# Mutating a helical minibinder against 7,8-dihydroneopterin aldolase

The starting design is an 80-residue minibinder that lays two helices against 7,8-dihydroneopterin aldolase from Synechococcales, an enzyme of folate biosynthesis.

Target sequence: MSAEARAADVYSDQILVRGLRLWAHVGVLEQERQLGQWFELDLTLAADLSRAAREDDLAASLDYSLLITALQQLARATVCLTLEQFSERILERAEQLYGAVPIQLELRKCSPPVPGFGGQVAVRRQRRWPAAAESASGAAGFPHG

Starting design: DIAADRAIAAELEEVLERLEDRLSRLFDALLEVLSDEDADSPDDRAYIEALREEYKELKEIYKIVMALYEEVERRIERAR

Computed backbone of the complex, before any changes:
């Protein structure tokens, strides 16, 4: 009873923002901070969406267009050394918009200026993400390191 | 008025995104040719200089558009 009820009742619905491109001035190289580069963000917000779904009511849901716009503006104004700091600013901005909502994100530097390295560098962050939701989110798509 | 300013900000944001895409492609092209140790011919050096010049020109345009965007955003914020 308790375990099944906990799994069913604890899981919030989720809003996923995938592949959000952010232009920002983040990196240890001065050229990265002066010139800027593309980053990519996947972000998940946990929320109860049942009322918005039943009543077709925008006020009962999270406005993801507001989040996308705010993060694009934040990124363009961001100058810092590390992906970790940039991800912290993203988390803080989401909190300013939505309060204490559970958040998970992956922030990727698309073209790190490391000679001979053709891959990406990323950080994965979470805040207020419950263990049951964390298990479901991990199974649902985020790679584990 | 605030509706007009929001429309202007949206147009400037679209311009910024296009400039950012162009700047990103030029940066990637420059990084590629500079990391090629065999790219040392006169043609290679001319190509690098052309990329540097175009990047510099686009960055100046970007600064102007960004300044306009920031001014419009400040007007919107003050009207709230």
């Amino acid at each position: 009873m308790s375990a099944e009820a906990r799994a069913a009742d604890v899981y919030s619905d989720q809003i996923l923002v995938r592949g959000l491109r952010l232009w920002a001035h983040v990196g240890v190289l001065e050229q990265e901070r002066q010139l800027g580069q593309w980053f990519e963000l996947d972000l998940t917000l946990a929320a109860d969406l049942s009322r918005a779904a039943r009543e077709d009511d925008l006020a009962a849901s999270l406005d993801y267009s507001l989040l996308i716009t705010a993060l694009q503006q934040l990124a363009r104004a961001t100058v810092c050394l590390t992906l970790e700091q940039f991800s912290e600013r993203i988390l803080e901005r989401a909190e300013q918009l939505y309060g204490a909502v559970p958040i998970q994100l992956e922030l990727r530097k698309c073209s790190p200026p490391v000679p001979g390295f053709g891959g990406q560098v990323a950080v994965r962050r979470q805040r207020r993400w419950p263990a049951a939701a964390e298990s479901a989110s991990g199974a649902a798509g985020f790679p584990h390191g | 008025d605030i509706a007009a300013d929001r429309a202007i900000a949206a147009e400037l944001e679209e311009v910024l995104e296009r400039l950012e895409d162009r700047l990103s492609r030029l940066f990637d092209a420059l990084l590629e040719v500079l990391s090629d140790e065999d790219a040392d011919s006169p043609d290679d050096r001319a190509y690098i200089e052309a990329l540097r010049e175009e990047y510099k020109e686009l960055k100046e345009i970007y600064k102007i558009v960004m300044a306009l965007y920031e001014e419009v955003e400040r007007r919107i914020e003050r009207a709230r």

Helix 1 supplies most of the interface. Its E13 and E20 form salt bridges with target R76, while D21 pairs with target R21 and hydrogen-bonds to target W38. Binder E20, L23 and S24 gather around target W23, with E20 also resting on W38. Farther along, binder F27 meets target L35 and binder L31 meets target P113. From helix 2, Y55 and K59 lean on target L35, M66 lies against target R76, and E73 hydrogen-bonds to target Q73.

All structures and binding changes here come from computational prediction, not measurement. Each design is made from, and compared with, the best one so far, called the baseline.

## D21R

D21R is disfavored by the calculation. The aspartate pairs with target R21 and hydrogen-bonds to target W38, whereas the mutant has no reliable modelled placement. Facing an arginine with another arginine probably turns attraction into repulsion. The baseline keeps D21.

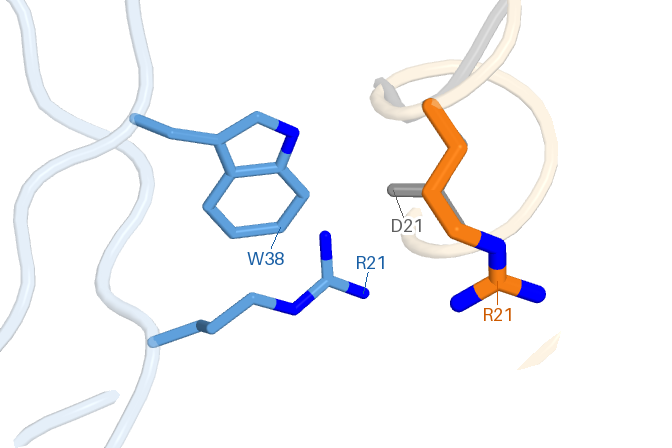
D21R is overlaid on the earlier pose, with the old side chain in gray, the new one in orange, and target R21 and W38 in blue. In every panel, a dashed line is a polar contact in that particular model; the text goes by what most predictions agree on, which may be fewer bonds.

## M66E and Y69L

The design with M66E and Y69L ranks worse and is set aside. In the baseline, M66 lies against target R76 and Y69 grazes target Q73. Glutamate might seem a natural partner for arginine, but the new complex is too uncertain to show any pairing, and neither mutation can be blamed alone.

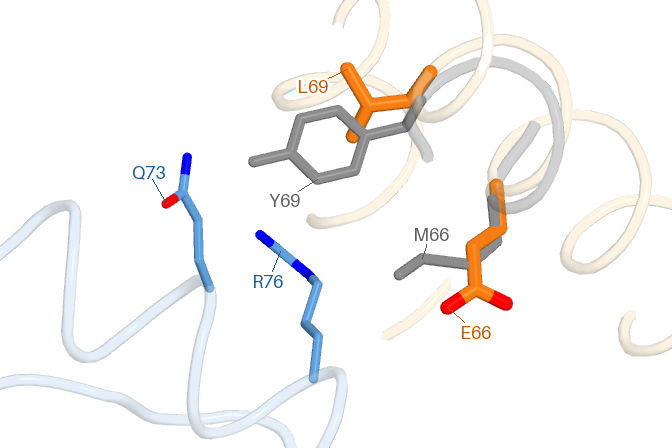
M66E and Y69L are shown with target Q73 and R76.

## F27W and R74A

Together, F27W and R74A are expected to enhance affinity. Where phenylalanine contacts target L35, tryptophan spreads across target Q31, E32, L35 and P113 and hydrogen-bonds to the backbone of S111. Its larger ring system offers more surface and an NH donor that phenylalanine lacks. Binder position 74 has no consistent target contact before or after, so W27 is the likelier cause, though it is not tested alone. Both mutations enter the baseline.

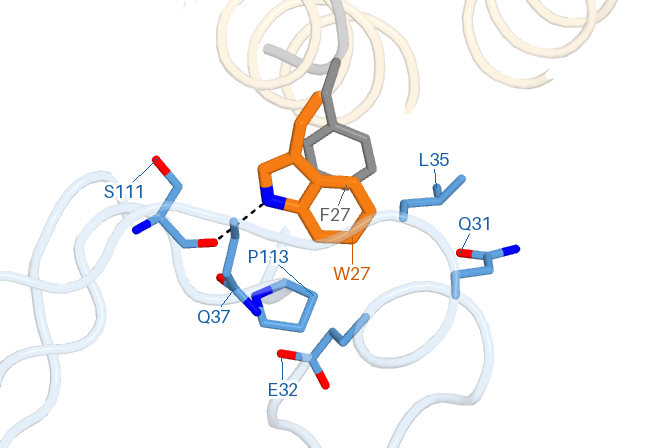
F27W is shown among target Q31, E32, L35, Q37, S111 and P113.

## L16D and Y62H

L16D with Y62H is predicted to destabilize the complex greatly. Binder L16 rests on target R76, and Y62 only skims target W23, H25 and R76. The mutant cannot be placed with confidence. Both substitutions make large, mostly nonpolar side chains smaller and more polar, which may disturb packing at the interface or between the helices. Neither is kept.

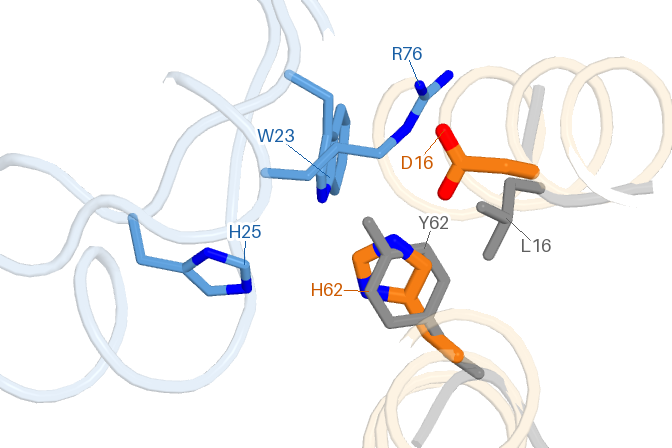
L16D and Y62H are overlaid on the earlier pose beside target W23, H25 and R76.

## E20G and S35M

Combining E20G and S35M ranks far worse, so the baseline stands. Binder E20 lies across target W23 and W38 while pairing with R76, and binder S35 touches target P115. No dependable pose emerges for the mutant. Glycine removes the side chain behind E20's contacts and tends to weaken helices, a plausible cause, although the bulkier methionine may contribute.

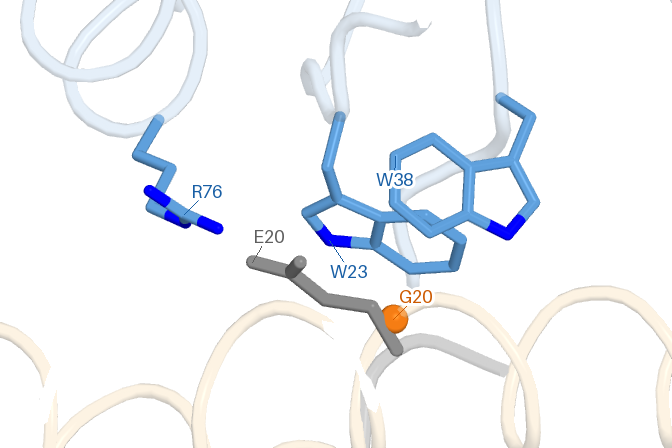
E20G is overlaid on the earlier pose with target W23, W38 and R76.

## S35T and M66A

The S35T and M66A design is less likely to bind, by the model. Threonine preserves serine's contact with target P115, but alanine no longer reaches target R76 consistently. This suggests that position 66 needs some bulk, without ruling out a cost from T35. Both mutations are dropped.

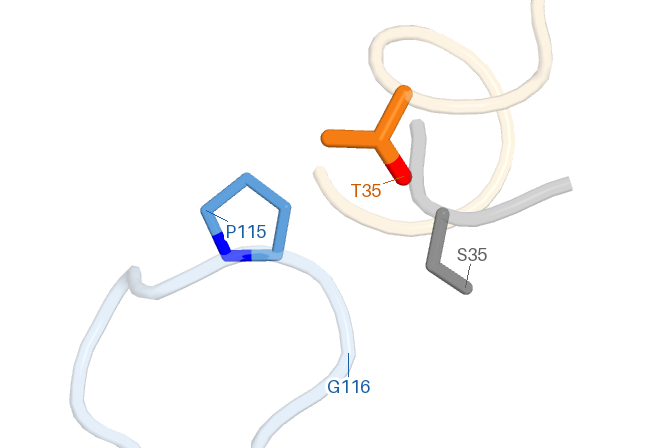
S35T is shown beside target P115 and G116.

## M66Y

M66Y is predicted to stabilize the complex. Tyrosine rests against target R76, as methionine does, so the partner is unchanged. An aromatic ring may offer arginine a broader face and a cation–π interaction, a reading consistent with the poorer designs containing alanine or glutamate here. Y66 joins the baseline.

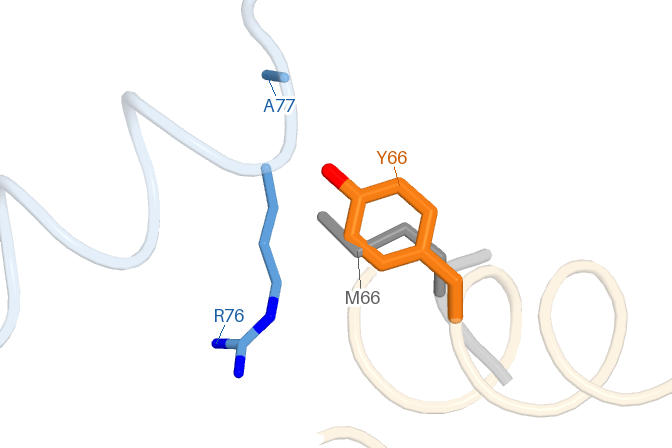
M66Y is shown with target R76 and A77.

## Y55Q

Y55Q is strongly favored by the calculation. Both tyrosine and the slimmer, more flexible glutamine sit against target L35, so the contacts do not explain the large gain. The baseline now carries F27W, Y55Q, M66Y and R74A.

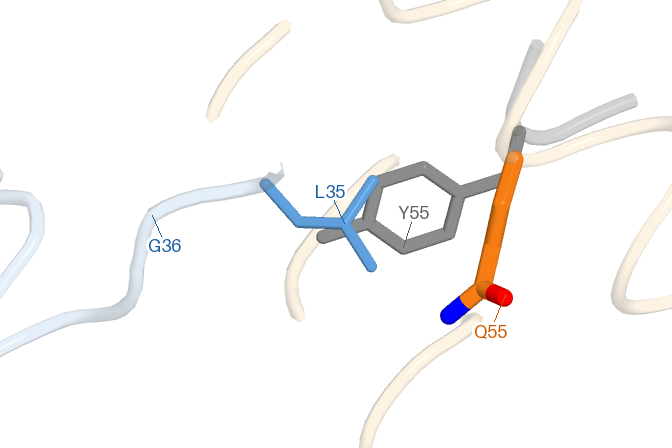
Y55Q is shown next to target L35 and G36.

## S24D and Y69W

S24D plus Y69W is expected to reduce affinity. Binder position 24 goes from brushing target W23 and W38 to resting on W38, and position 69 trades its hydrogen bond with target Q73 for packing. Elsewhere, binder W27 loses contact with target L35, and binder L31 with target S111. The larger side chains may shift the binder away from useful contacts, but their effects cannot be separated. Neither is carried forward.

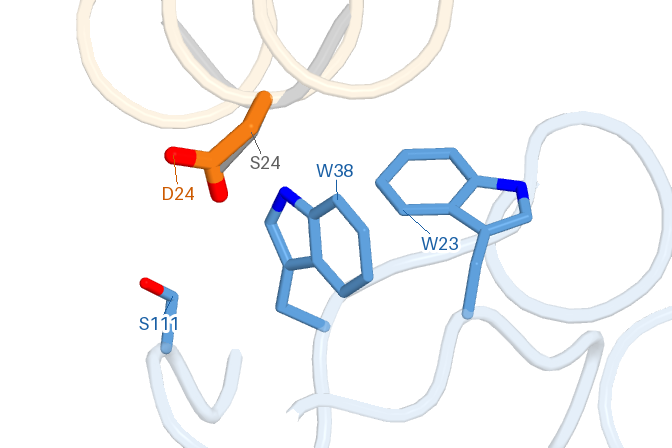
S24D is shown with target W23, W38 and S111.

## R52E and K59S

With R52E and K59S, the design ranks about the same. Position 52 makes no lasting target contact with either charge. Binder K59 hydrogen-bonds to target H25 and the backbone of Q34 and L35, and leans on L35, while serine only grazes Q34 and L35. The bond from binder D21 to target W38 also disappears. These polar contacts may be worth little because water can replace them. The baseline is unchanged.

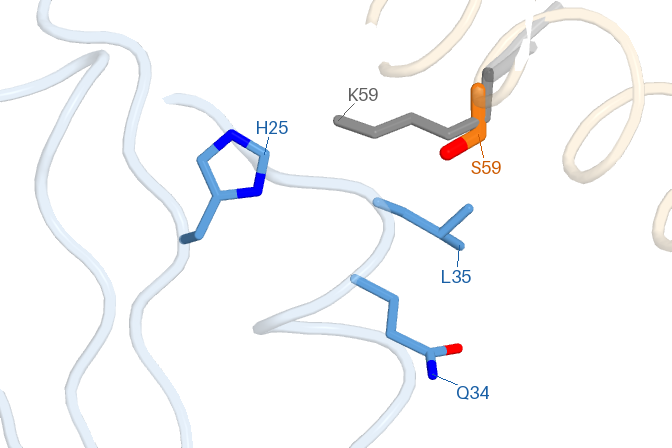
K59S is shown beside target H25, Q34 and L35.

## I61A and Y62R

The pair I61A and Y62R is strongly disfavored and is not retained. Binder I61 has no persistent target contact, and Y62 is only lightly in touch with target W23 and R76, yet the model finds no convincing placement for the mutant. Those sparse contacts do not account for the loss.

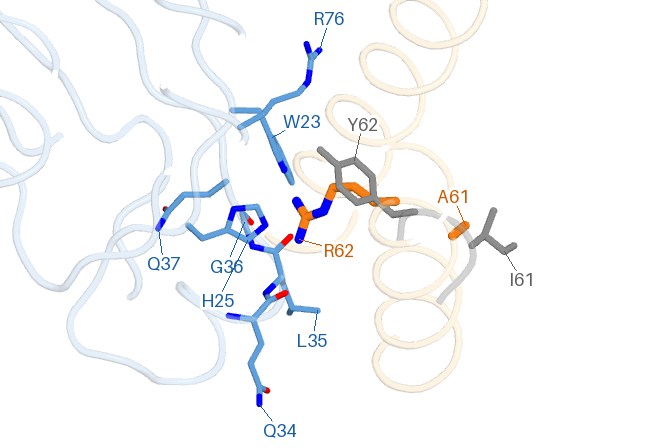
I61A and Y62R are overlaid on the earlier pose near target W23, H25, L35 and R76.

## Y62R

Y62R alone ranks far worse, so the loss does not require I61A. Again the pose is unreliable. Despite its slight contact with target W23 and R76, tyrosine may fill space or support neighboring binder side chains, while arginine would bring a positive charge near R76. A packing role would also fit the earlier design containing histidine here. Y62 stays.

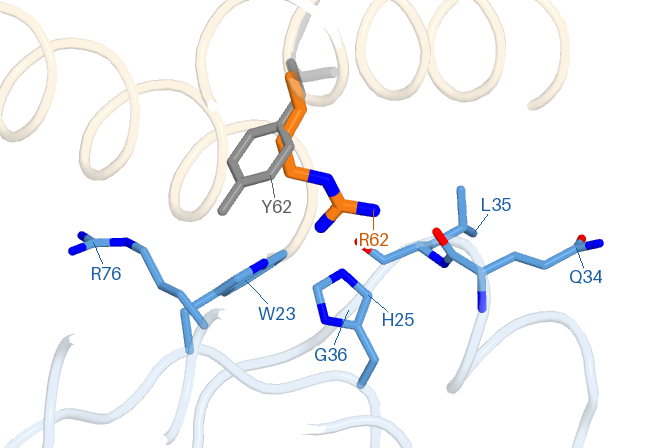
Y62R is overlaid on the earlier pose among target W23, H25, Q34, L35, G36 and R76.

## E13D

E13D leaves predicted affinity essentially unchanged. The shorter acid keeps the salt bridge to target R76, suggesting that charge matters more than length here. Binder E17 gains a salt bridge with target R21 and contact with target W38, without a net benefit. The baseline retains E13.

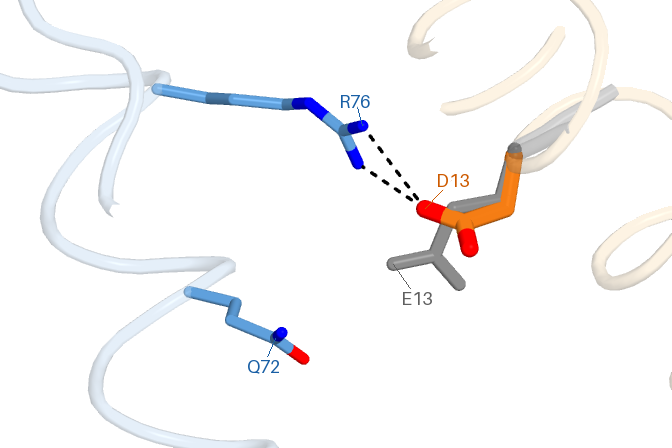
E13D is shown with target Q72 and R76.

## Y47R and Y62R

A design bearing Y47R and Y62R is much less likely to bind, by the model. In the baseline, Y47 has no regular target contact and Y62 skims target W23 and R76; the mutant's placement is uncertain. Since Y62R alone produces a large loss, this says little about position 47. Both are discarded.

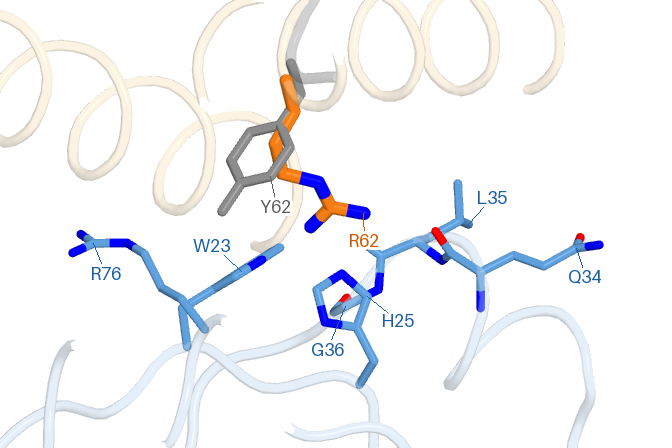
Y62R is overlaid on the earlier pose near target W23, H25, L35 and R76.

## K59A and E73L

K59A with E73L is neither favored nor disfavored. Alanine gives up lysine's hydrogen bonds and just brushes target Q34 and L35, while binder position 73 remains at the fringe of target Q73. Binder L16 also loses contact with target R76, and D21 its bond to target W38. The model tolerates these losses, but the baseline is not replaced.

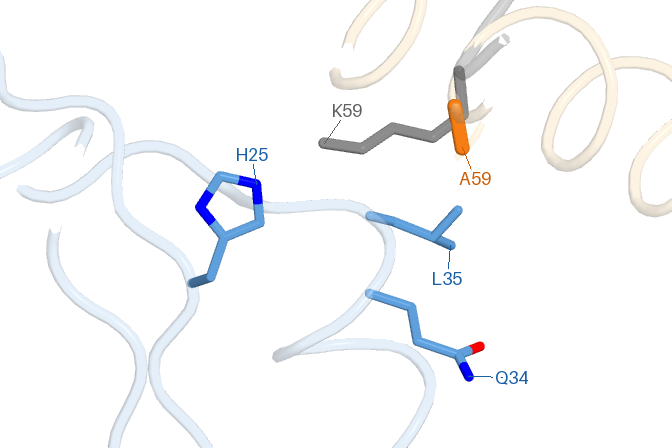
K59A is shown with target H25, Q34 and L35.

## R52E

On its own, R52E ranks about level with the baseline and is not adopted. Neither side chain engages the target consistently, which probably explains why reversing the charge matters so little.

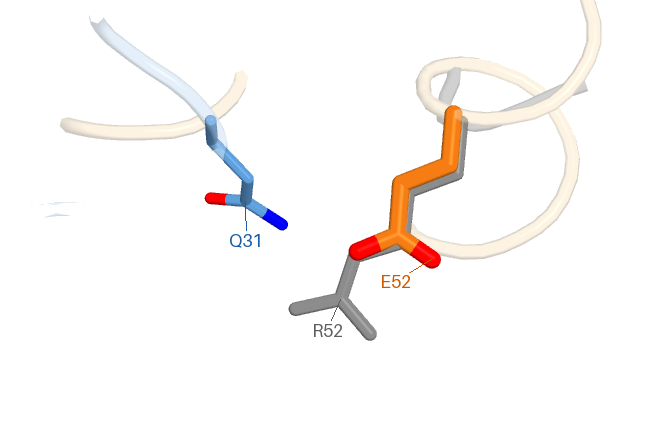
R52E is shown with target Q31.

## D28Q and K59A

D28Q and K59A leave the predicted stability of the complex about where it is. The hydrogen bond from binder D28 to target S111 fades to a light touch. A59 again lacks lysine's bonds to target H25, Q34 and L35, and binder D21 loses its bond to target W38. These hydrogen bonds appear dispensable in this setting. The baseline stays.

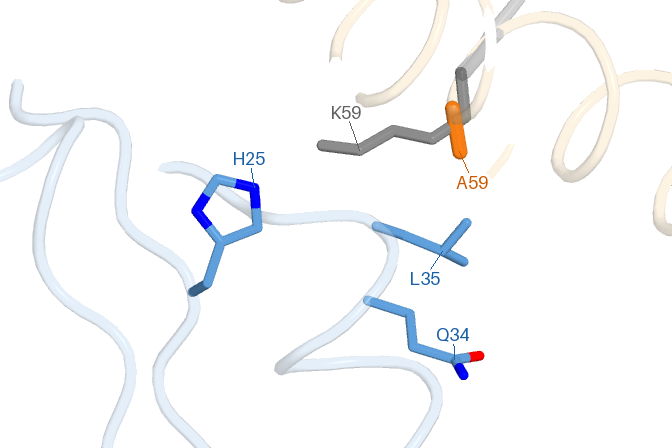
K59A is shown alongside target H25, Q34 and L35.

## E17D and L23V

E17D with L23V is predicted to destabilize the complex. Position 17 goes from grazing target R76 to a salt bridge with it, and V23 keeps leucine's contact with target W23 while adding L35. Binder L31 and L34 gain contact with target P115. However, W27's backbone partner switches from target S111 to G36, and binder D21 and D28 lose their bonds to target W38 and S111. Helix 1 may be settling into a less suitable position despite the added contacts. Neither mutation is isolated, and neither is kept.

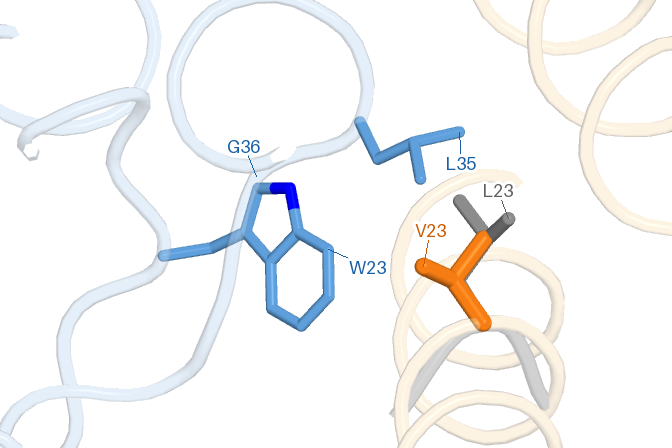
L23V is shown with target W23, L35 and G36.

## The design with F27W, Y55Q, M66Y and R74A

The best design overall carries F27W, Y55Q, M66Y and R74A. It ranks far better than the start, and its interface is predicted with confidence.

Final design: DIAADRAIAAELEEVLERLEDRLSRLWDALLEVLSDEDADSPDDRAYIEALREEQKELKEIYKIVYALYEEVEARIERAR

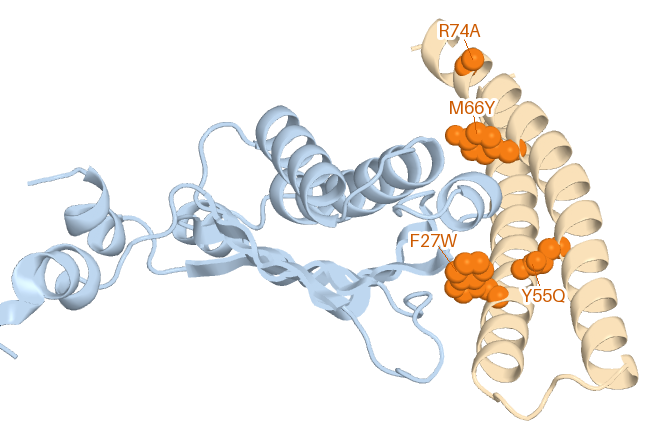
The final complex is shown with the target in pale blue, the binder in pale orange, and the side chains that differ from the start as orange spheres.

## What the predictions favor against this target

The favored interface presents acids to the target's arginines: binder E13 and E20 to R76, and D21 to R21. Aspartate serves about as well at position 13. Binder L16 adds nonpolar contact with target R76, E20 and L23 cover target W23, and L31 and S35 meet target P113 and P115.

The predictions favor tryptophan at binder position 27, introduced alongside R74A, where it spans target L35 and P113 and bonds to the backbone of S111. They also favor tyrosine at 66 against target R76 and, strongly, glutamine over tyrosine at 55 beside target L35. Binder positions 28, 52, 59 and 73 tolerate the substitutions tried, even where hydrogen bonds are lost.

The clearest thing to avoid, by the model, is arginine at binder position 21 or 62, and Y62 is best retained however slight its contacts look. Paired mutations give more tentative warnings against an acid at 16, glycine at 20, alanine or glutamate at 66, enlarging 24 and 69 together, and shortening 17 and 23 together.